# Mutating a minibinder against a Sporolactobacillus phosphotransferase

The starting design was a helical minibinder of 92 residues, which sat with its third and fourth helices and their connecting loop against Stage 0 sporulation initiation phosphotransferase B from Sporolactobacillus. All structures and binding effects described here were computed, and none was measured.

Target sequence: MMIEEEKGIQYISSARHVLLNDIQLIKGYLFMNRPKKANEVMDRITEKLRNHARLSHLHIPECAFYLIVYEWAAHPFLLQLKVSSDERDLSRYDRYFTDFFRGFFSILEEQVSDRVENLVEIIFENTESSYNIEVIFSGVLKDAIKARIRMNALKLNQTVDWVEHYVINDSPNEKMRWNLCLSIK

Starting binder sequence: SLKEELREKIQEIVEEVKESGNTDSLEEIAEKVADVLFELAEKKLKKKGGELTNEQIELIIEGSKHNAAVITGNPNNRSQIVDFAEEVLDSV

Binder residues Leu59, Phe84 and Val88 covered a largely hydrophobic helical patch formed by target Leu25, Gly28, Tyr29, Phe31 and Met32. Beside it, binder Glu87 made a salt bridge with target Arg34, while binder Arg78 and Ser79 held the target loop from Asp114 to Glu117. Each variant was built on, and compared with, the best design so far, called the baseline. All mutations were in the binder.

## Asn76 to Tyr

Predicted affinity rose when Asn76, in the connecting loop, became Tyr. The asparagine had hydrogen-bonded to the backbone of target His75, whereas the tyrosine lay against Ala74, His75 and Pro76. The broad ring probably buried enough surface to repay the lost bond. Elsewhere, binder His66 gained a hydrogen bond to the backbone of target Gln24, and binder Gly73 lost one to target His17. This variant became the baseline.

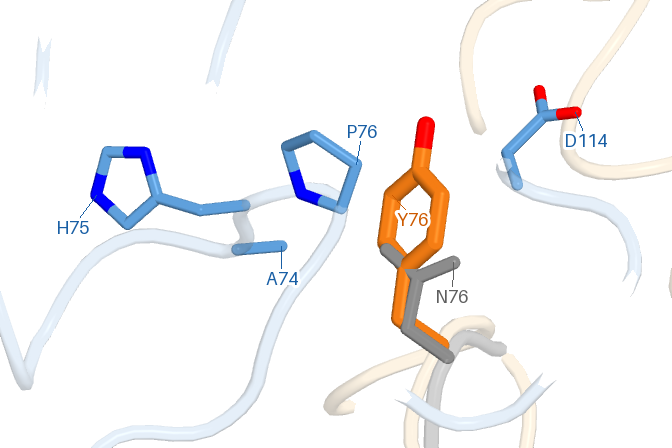
Asn76 to Tyr, with the old side chain in gray, the new one in orange, and target Ala74, His75, Pro76 and Asp114 in blue. Dashes in these pictures mark polar contacts in a single prediction; the text follows the consensus of the predictions, so the two can differ.

## Ala69 to Ser

Changing Ala69 to Ser in helix 3 left predicted binding unchanged. Both small side chains rested against target Gln24, and the added hydroxyl found no hydrogen-bond partner on the target. The baseline kept Ala69.

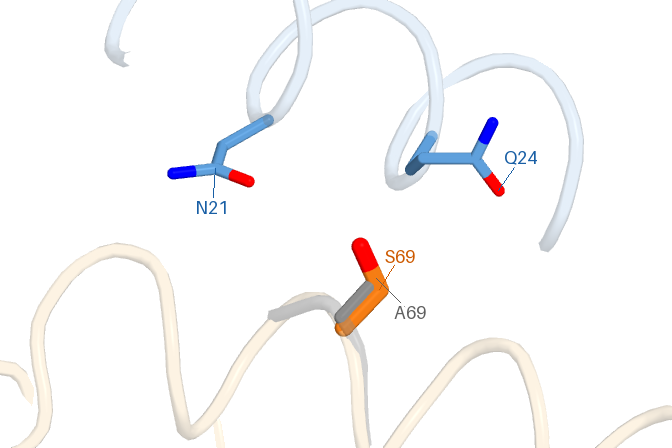
Ala69 to Ser beside target Asn21 and Gln24.

## Glu58 to Ile and Asp90 to His

Together, Glu58 to Ile in helix 3 and Asp90 to His in helix 4 were predicted to impair binding severely. The variant could not be placed reliably on the target. Glu58 had only grazed target Phe31, and Asp90 target Arg34, so the old contacts did not explain a loss this large. Neither mutation was kept.

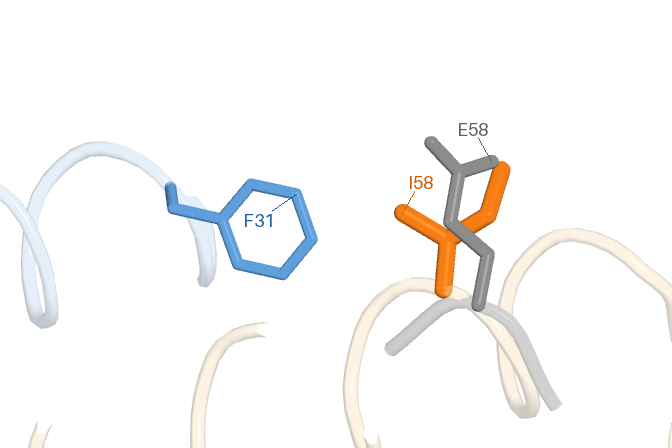
Glu58 to Ile near target Phe31, with the variant laid onto the baseline's pose.

## Gln80 to Tyr

Predicted affinity fell with Gln80 to Tyr in helix 4. The tyrosine preserved the contact with target Leu25 and also reached target Arg44, forming a hydrogen bond. The added contacts did not account for the decline, though fitting a bulky ring here may have carried a cost. Gln80 stayed.

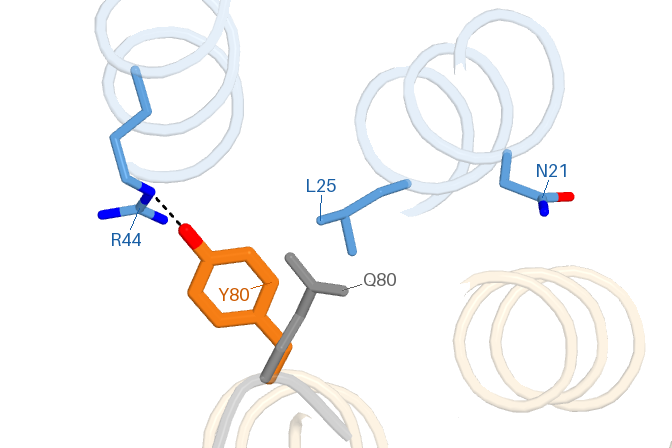
Gln80 to Tyr among target Asn21, Leu25 and Arg44.

## Leu59 to Gln and Thr72 to Val

Two helix 3 mutations, Leu59 to Gln and Thr72 to Val, greatly reduced predicted binding. Leucine had nestled against target Phe31 and Met32, which the polar glutamine hardly reached. The backbone of Thr72 had hydrogen-bonded to target His17, but valine made no lasting contact, and binder Ser91 also lost its bond to target Arg34. Poorer hydrophobic coverage and a disturbed helix end were both plausible causes. The pair was discarded.

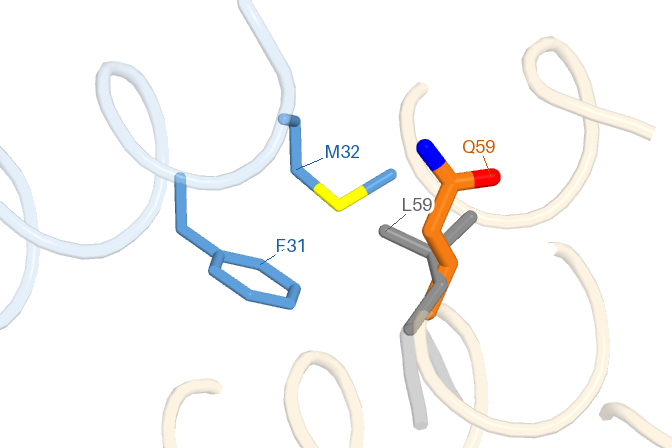
Leu59 to Gln facing target Phe31 and Met32.

## Gln80 to Glu and Glu87 to Lys

Combining Gln80 to Glu with Glu87 to Lys in helix 4 made predicted affinity fall steeply. Glu87 had formed salt bridges with target Arg34 and Lys37. Lysine lost these, although it lay against target Met32 and Arg34. Meanwhile, Glu80 gained a hydrogen bond to target Tyr29 and a salt bridge with target Arg44, and binder Asp83 paired with target Lys37. Putting a positive charge beside basic target residues was the likelier problem, but neither mutation was tested alone. The baseline stood.

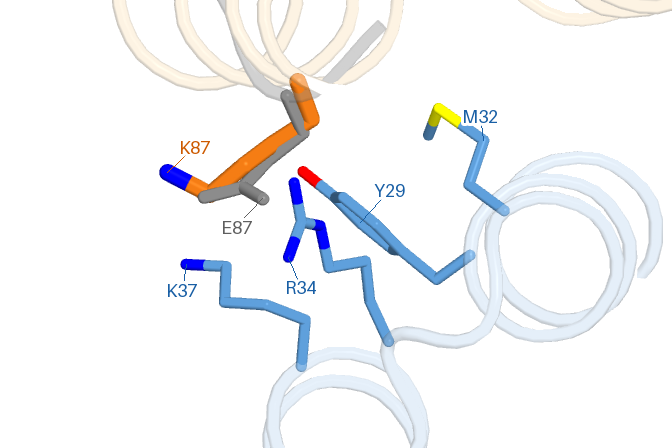
Glu87 to Lys with target Tyr29, Met32, Arg34 and Lys37.

## His66 to Ala and Arg78 to Gln

Predicted binding was much reduced by His66 to Ala in helix 3 together with Arg78 to Gln in helix 4. Histidine had hydrogen-bonded to target Gln24 and covered Lys27 and Gly28, a surface that alanine only brushed. Gln78 retained the backbone hydrogen bond to target Glu117, but lost the arginine's bonds to the backbone of Asp114 and Arg115 and its contact with Val116. Either shortening could have been costly, and neither was carried forward.

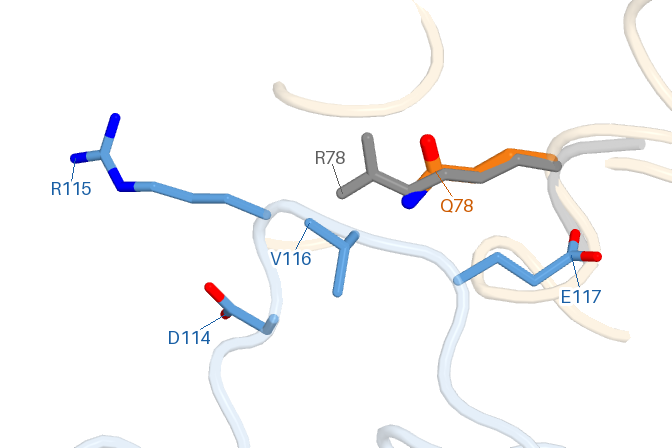
Arg78 to Gln alongside target Asp114, Arg115, Val116 and Glu117.

## Tyr76 to Trp and Phe84 to Leu

The variant carrying Tyr76 to Trp and Phe84 to Leu showed a large fall in predicted affinity. In the loop, tryptophan met the same target residues as tyrosine. In helix 4, leucine still touched target Tyr29 and Met32 but no longer spanned Leu25 and Gly28. Binder Lys18 also lost its bond to target Asp114, and new polar contacts from binder Asp83 did not rescue the variant. The contacts pointed toward the missing phenyl ring without clearing the tryptophan. Both mutations were dropped.

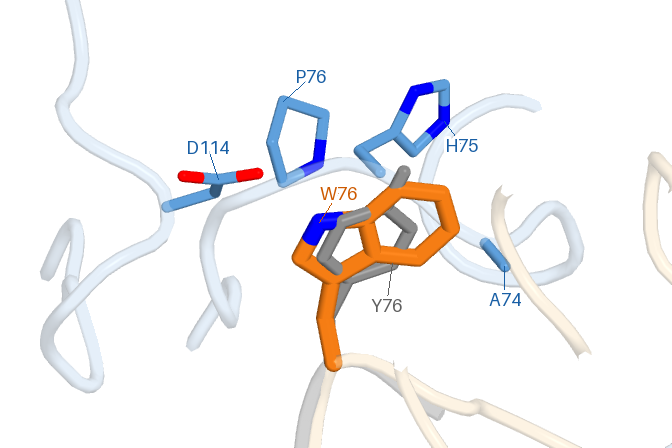
Tyr76 to Trp near target Ala74, His75, Pro76 and Asp114.

## Glu58 to Gln and Ala69 to Met

With Glu58 to Gln and Ala69 to Met, predicted binding was essentially unchanged. Position 58 remained at the fringe of target Phe31, and methionine leaned on target Gln24 as alanine had, while binder His66 lost its bond to that residue's backbone. Taken with the earlier serine, this suggested that position 69 tolerated quite different side chains. The baseline was retained.

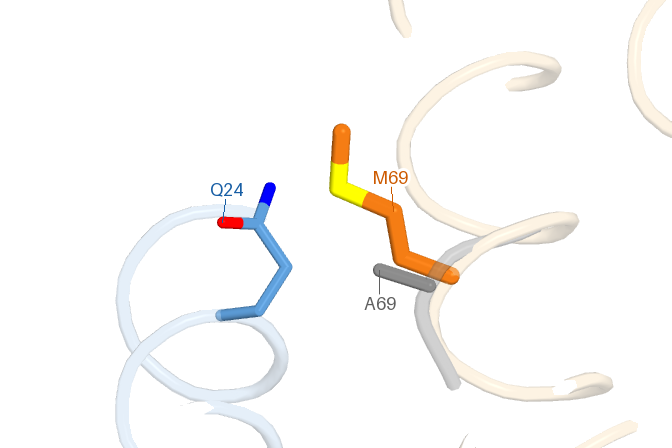
Ala69 to Met next to target Gln24.

## Gln80 to Val

Predicted affinity held steady when Gln80 became Val. Valine maintained the contact with target Leu25, and binder Asn74 came against target Ala74. The glutamine's amide therefore seemed dispensable, with a modest nonpolar surface serving as well. Gln80 remained in the baseline.

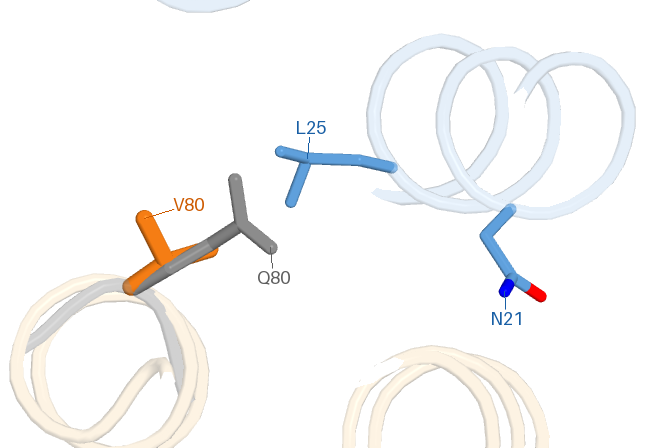
Gln80 to Val beside target Asn21 and Leu25.

## Leu59 to Val

Shortening Leu59 to Val made no appreciable difference to predicted binding. Valine reached target Phe31 but not Met32. Elsewhere, binder Arg78 lost contact with target Val116, and binder Asn74 met target Ala74. A smaller hydrophobic residue apparently sufficed as long as it still covered Phe31. The mutation was not adopted.

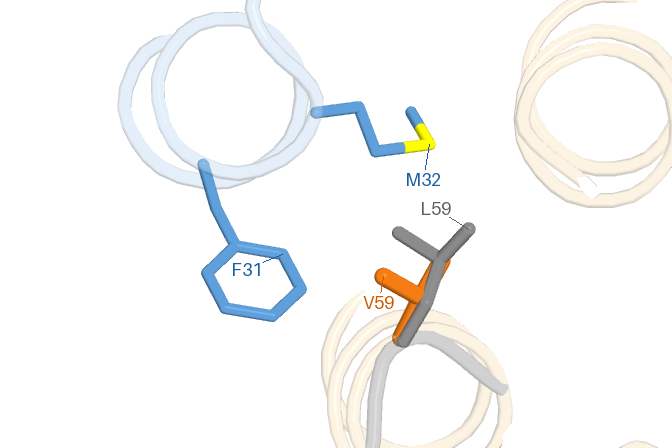
Leu59 to Val with target Phe31 and Met32.

## Lys18 to Ile and His66 to Arg

Lys18 to Ile in helix 1, paired with His66 to Arg, was predicted to improve binding. Isoleucine gave up the lysine's hydrogen bond to the backbone of target Asp114. Arginine kept a hydrogen bond to target Gln24 and contact with Lys27, but lost the histidine's hold on the Gln24 backbone and Gly28. Binder Asn74 again met target Ala74, as it had in neutral variants. These contacts offered no clear explanation, and neither mutation could be credited separately. Both entered the baseline.

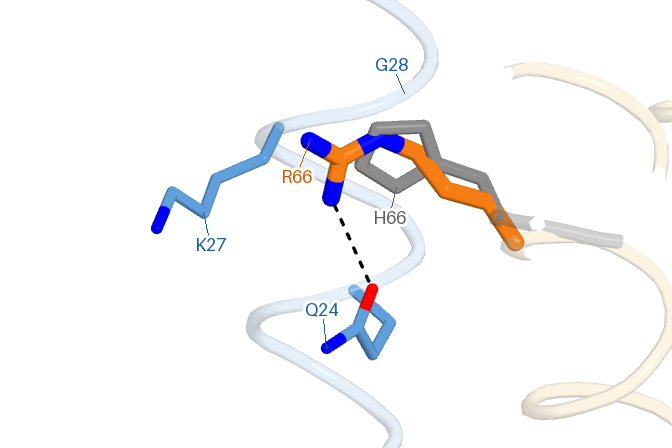
His66 to Arg among target Gln24, Lys27 and Gly28.

## Ser79 to Asp

Mutating Ser79 to Asp, near the start of helix 4, reduced predicted binding. The backbone hydrogen bond to target Glu117 survived, but the serine's side-chain bond was replaced by a close approach between carboxylates. Repulsion between like charges probably contributed, and Ser79 was kept.

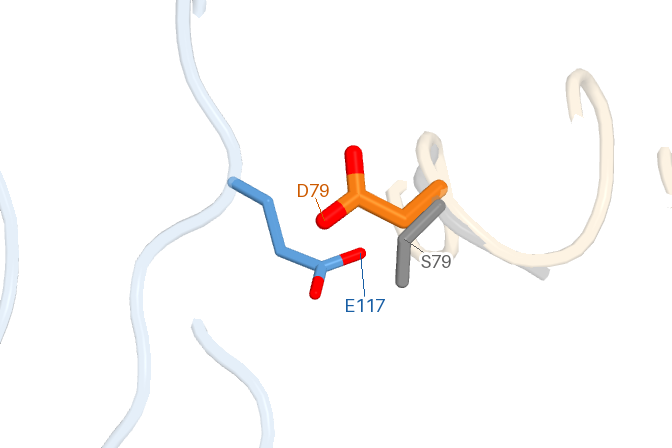
Ser79 to Asp next to target Glu117.

## Arg66 to Leu

Predicted affinity fell sharply on changing Arg66 to Leu. Leucine touched target Gln24 but could not hydrogen-bond to it through its side chain, and it no longer reached Lys27. Binder Glu87 also lost its packing against target Lys37. Since both histidine and arginine had served here, the site seemed to suit a sizeable polar residue better than a purely aliphatic one. Arg66 stayed.

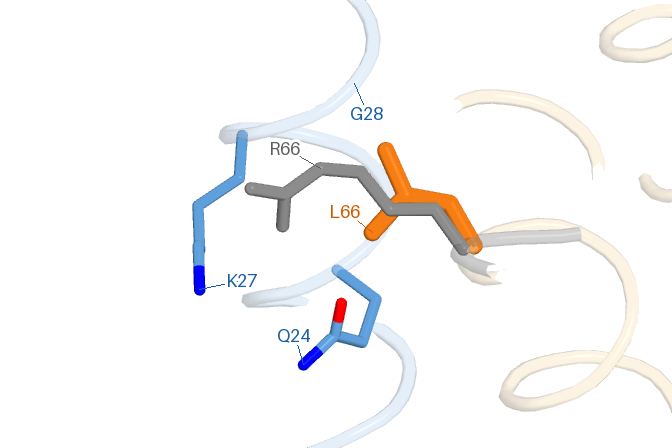
Arg66 to Leu with target Gln24, Lys27 and Gly28.

## Phe84 to Gln and Ser91 to Trp

Phe84 to Gln and Ser91 to Trp, both in helix 4, were predicted to impair binding greatly. No dependable bound arrangement emerged, so the new contacts were unknown. The mutations removed both the ring that covered the target's hydrophobic patch and the hydroxyl that bonded to target Arg34. Either loss, or the tryptophan's bulk, could have mattered. The variant was set aside.

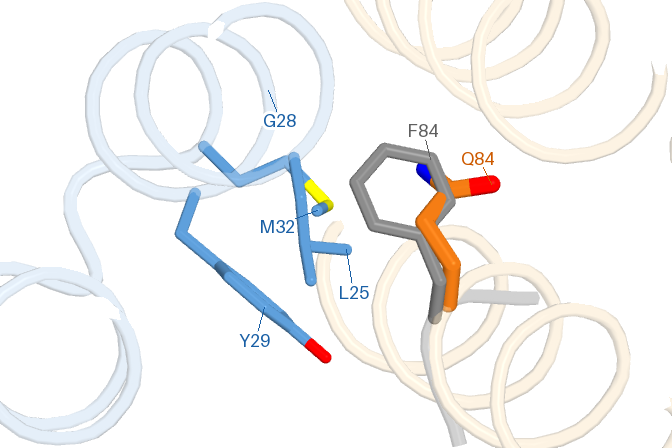
Phe84 to Gln near target Leu25, Gly28, Tyr29 and Met32, with the variant laid onto the baseline's pose.

## Leu59 to Phe

Predicted binding was improved by Leu59 to Phe. In this baseline leucine had contacted only target Phe31, whereas phenylalanine engaged Met32 as well. Because losing Met32 had cost valine little, the benefit may have come from the fuller coverage of an aromatic ring. Binder Arg66 also shifted onto target Phe31, leaving Gln24 and Lys27, which suggested that its hydrogen bond was not essential. Binder Asn74 lost contact with target Ala74. This variant became the baseline.

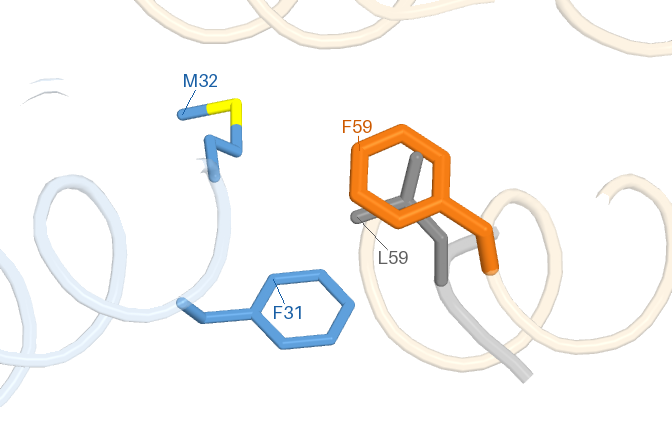
Leu59 to Phe facing target Phe31 and Met32.

## The final design

The best design carried Lys18 to Ile, Leu59 to Phe, His66 to Arg and Asn76 to Tyr. Its predicted affinity was far above that of the starting design, and its interface was modelled with confidence.

Final binder sequence: SLKEELREKIQEIVEEVIESGNTDSLEEIAEKVADVLFELAEKKLKKKGGELTNEQIEFIIEGSKRNAAVITGNPYNRSQIVDFAEEVLDSV

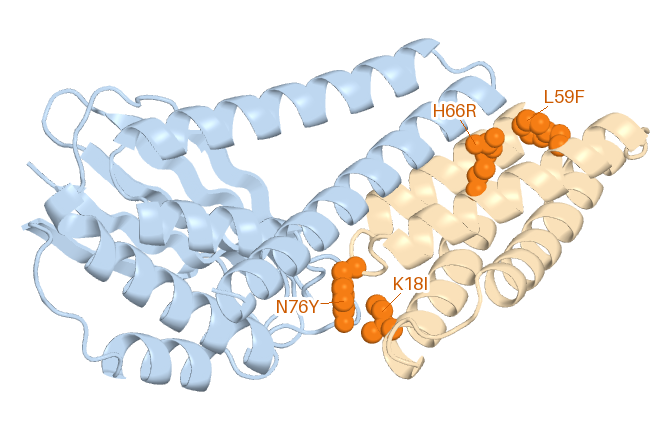
The whole final complex, with the target in pale blue, the binder in pale orange and the side chains that differ from the start as orange spheres.

## What this target wants from a binder

The predictions favored aromatic side chains on the target's nonpolar surfaces: binder Phe59 against target Phe31 and Met32, binder Phe84 across target Leu25, Gly28, Tyr29 and Met32, and binder Tyr76 against target His75 and Pro76. Single mutations supported the choices at 59 and 76, while the case for Phe84 rested on contacts and paired mutations.

Around these rings, the predictions favored polar binder residues, with Arg over Leu at 66 and Ser over Asp at 79, opposite target Glu117. Paired mutations also suggested keeping binder Arg78 along the target's Asp114 to Glu117 loop, and an acid at binder position 87 beside target Arg34 and Lys37. Binder position 69 was permissive, and position 80 accepted Gln or Val.

The clearest things to avoid for predicted binding were a leucine at 66, a negative charge at 79 and a bulky tyrosine at 80. Less certainly, because these changes came in pairs, the predictions disfavored a polar residue at 59, a positive charge at 87 and removal of the ring at 84.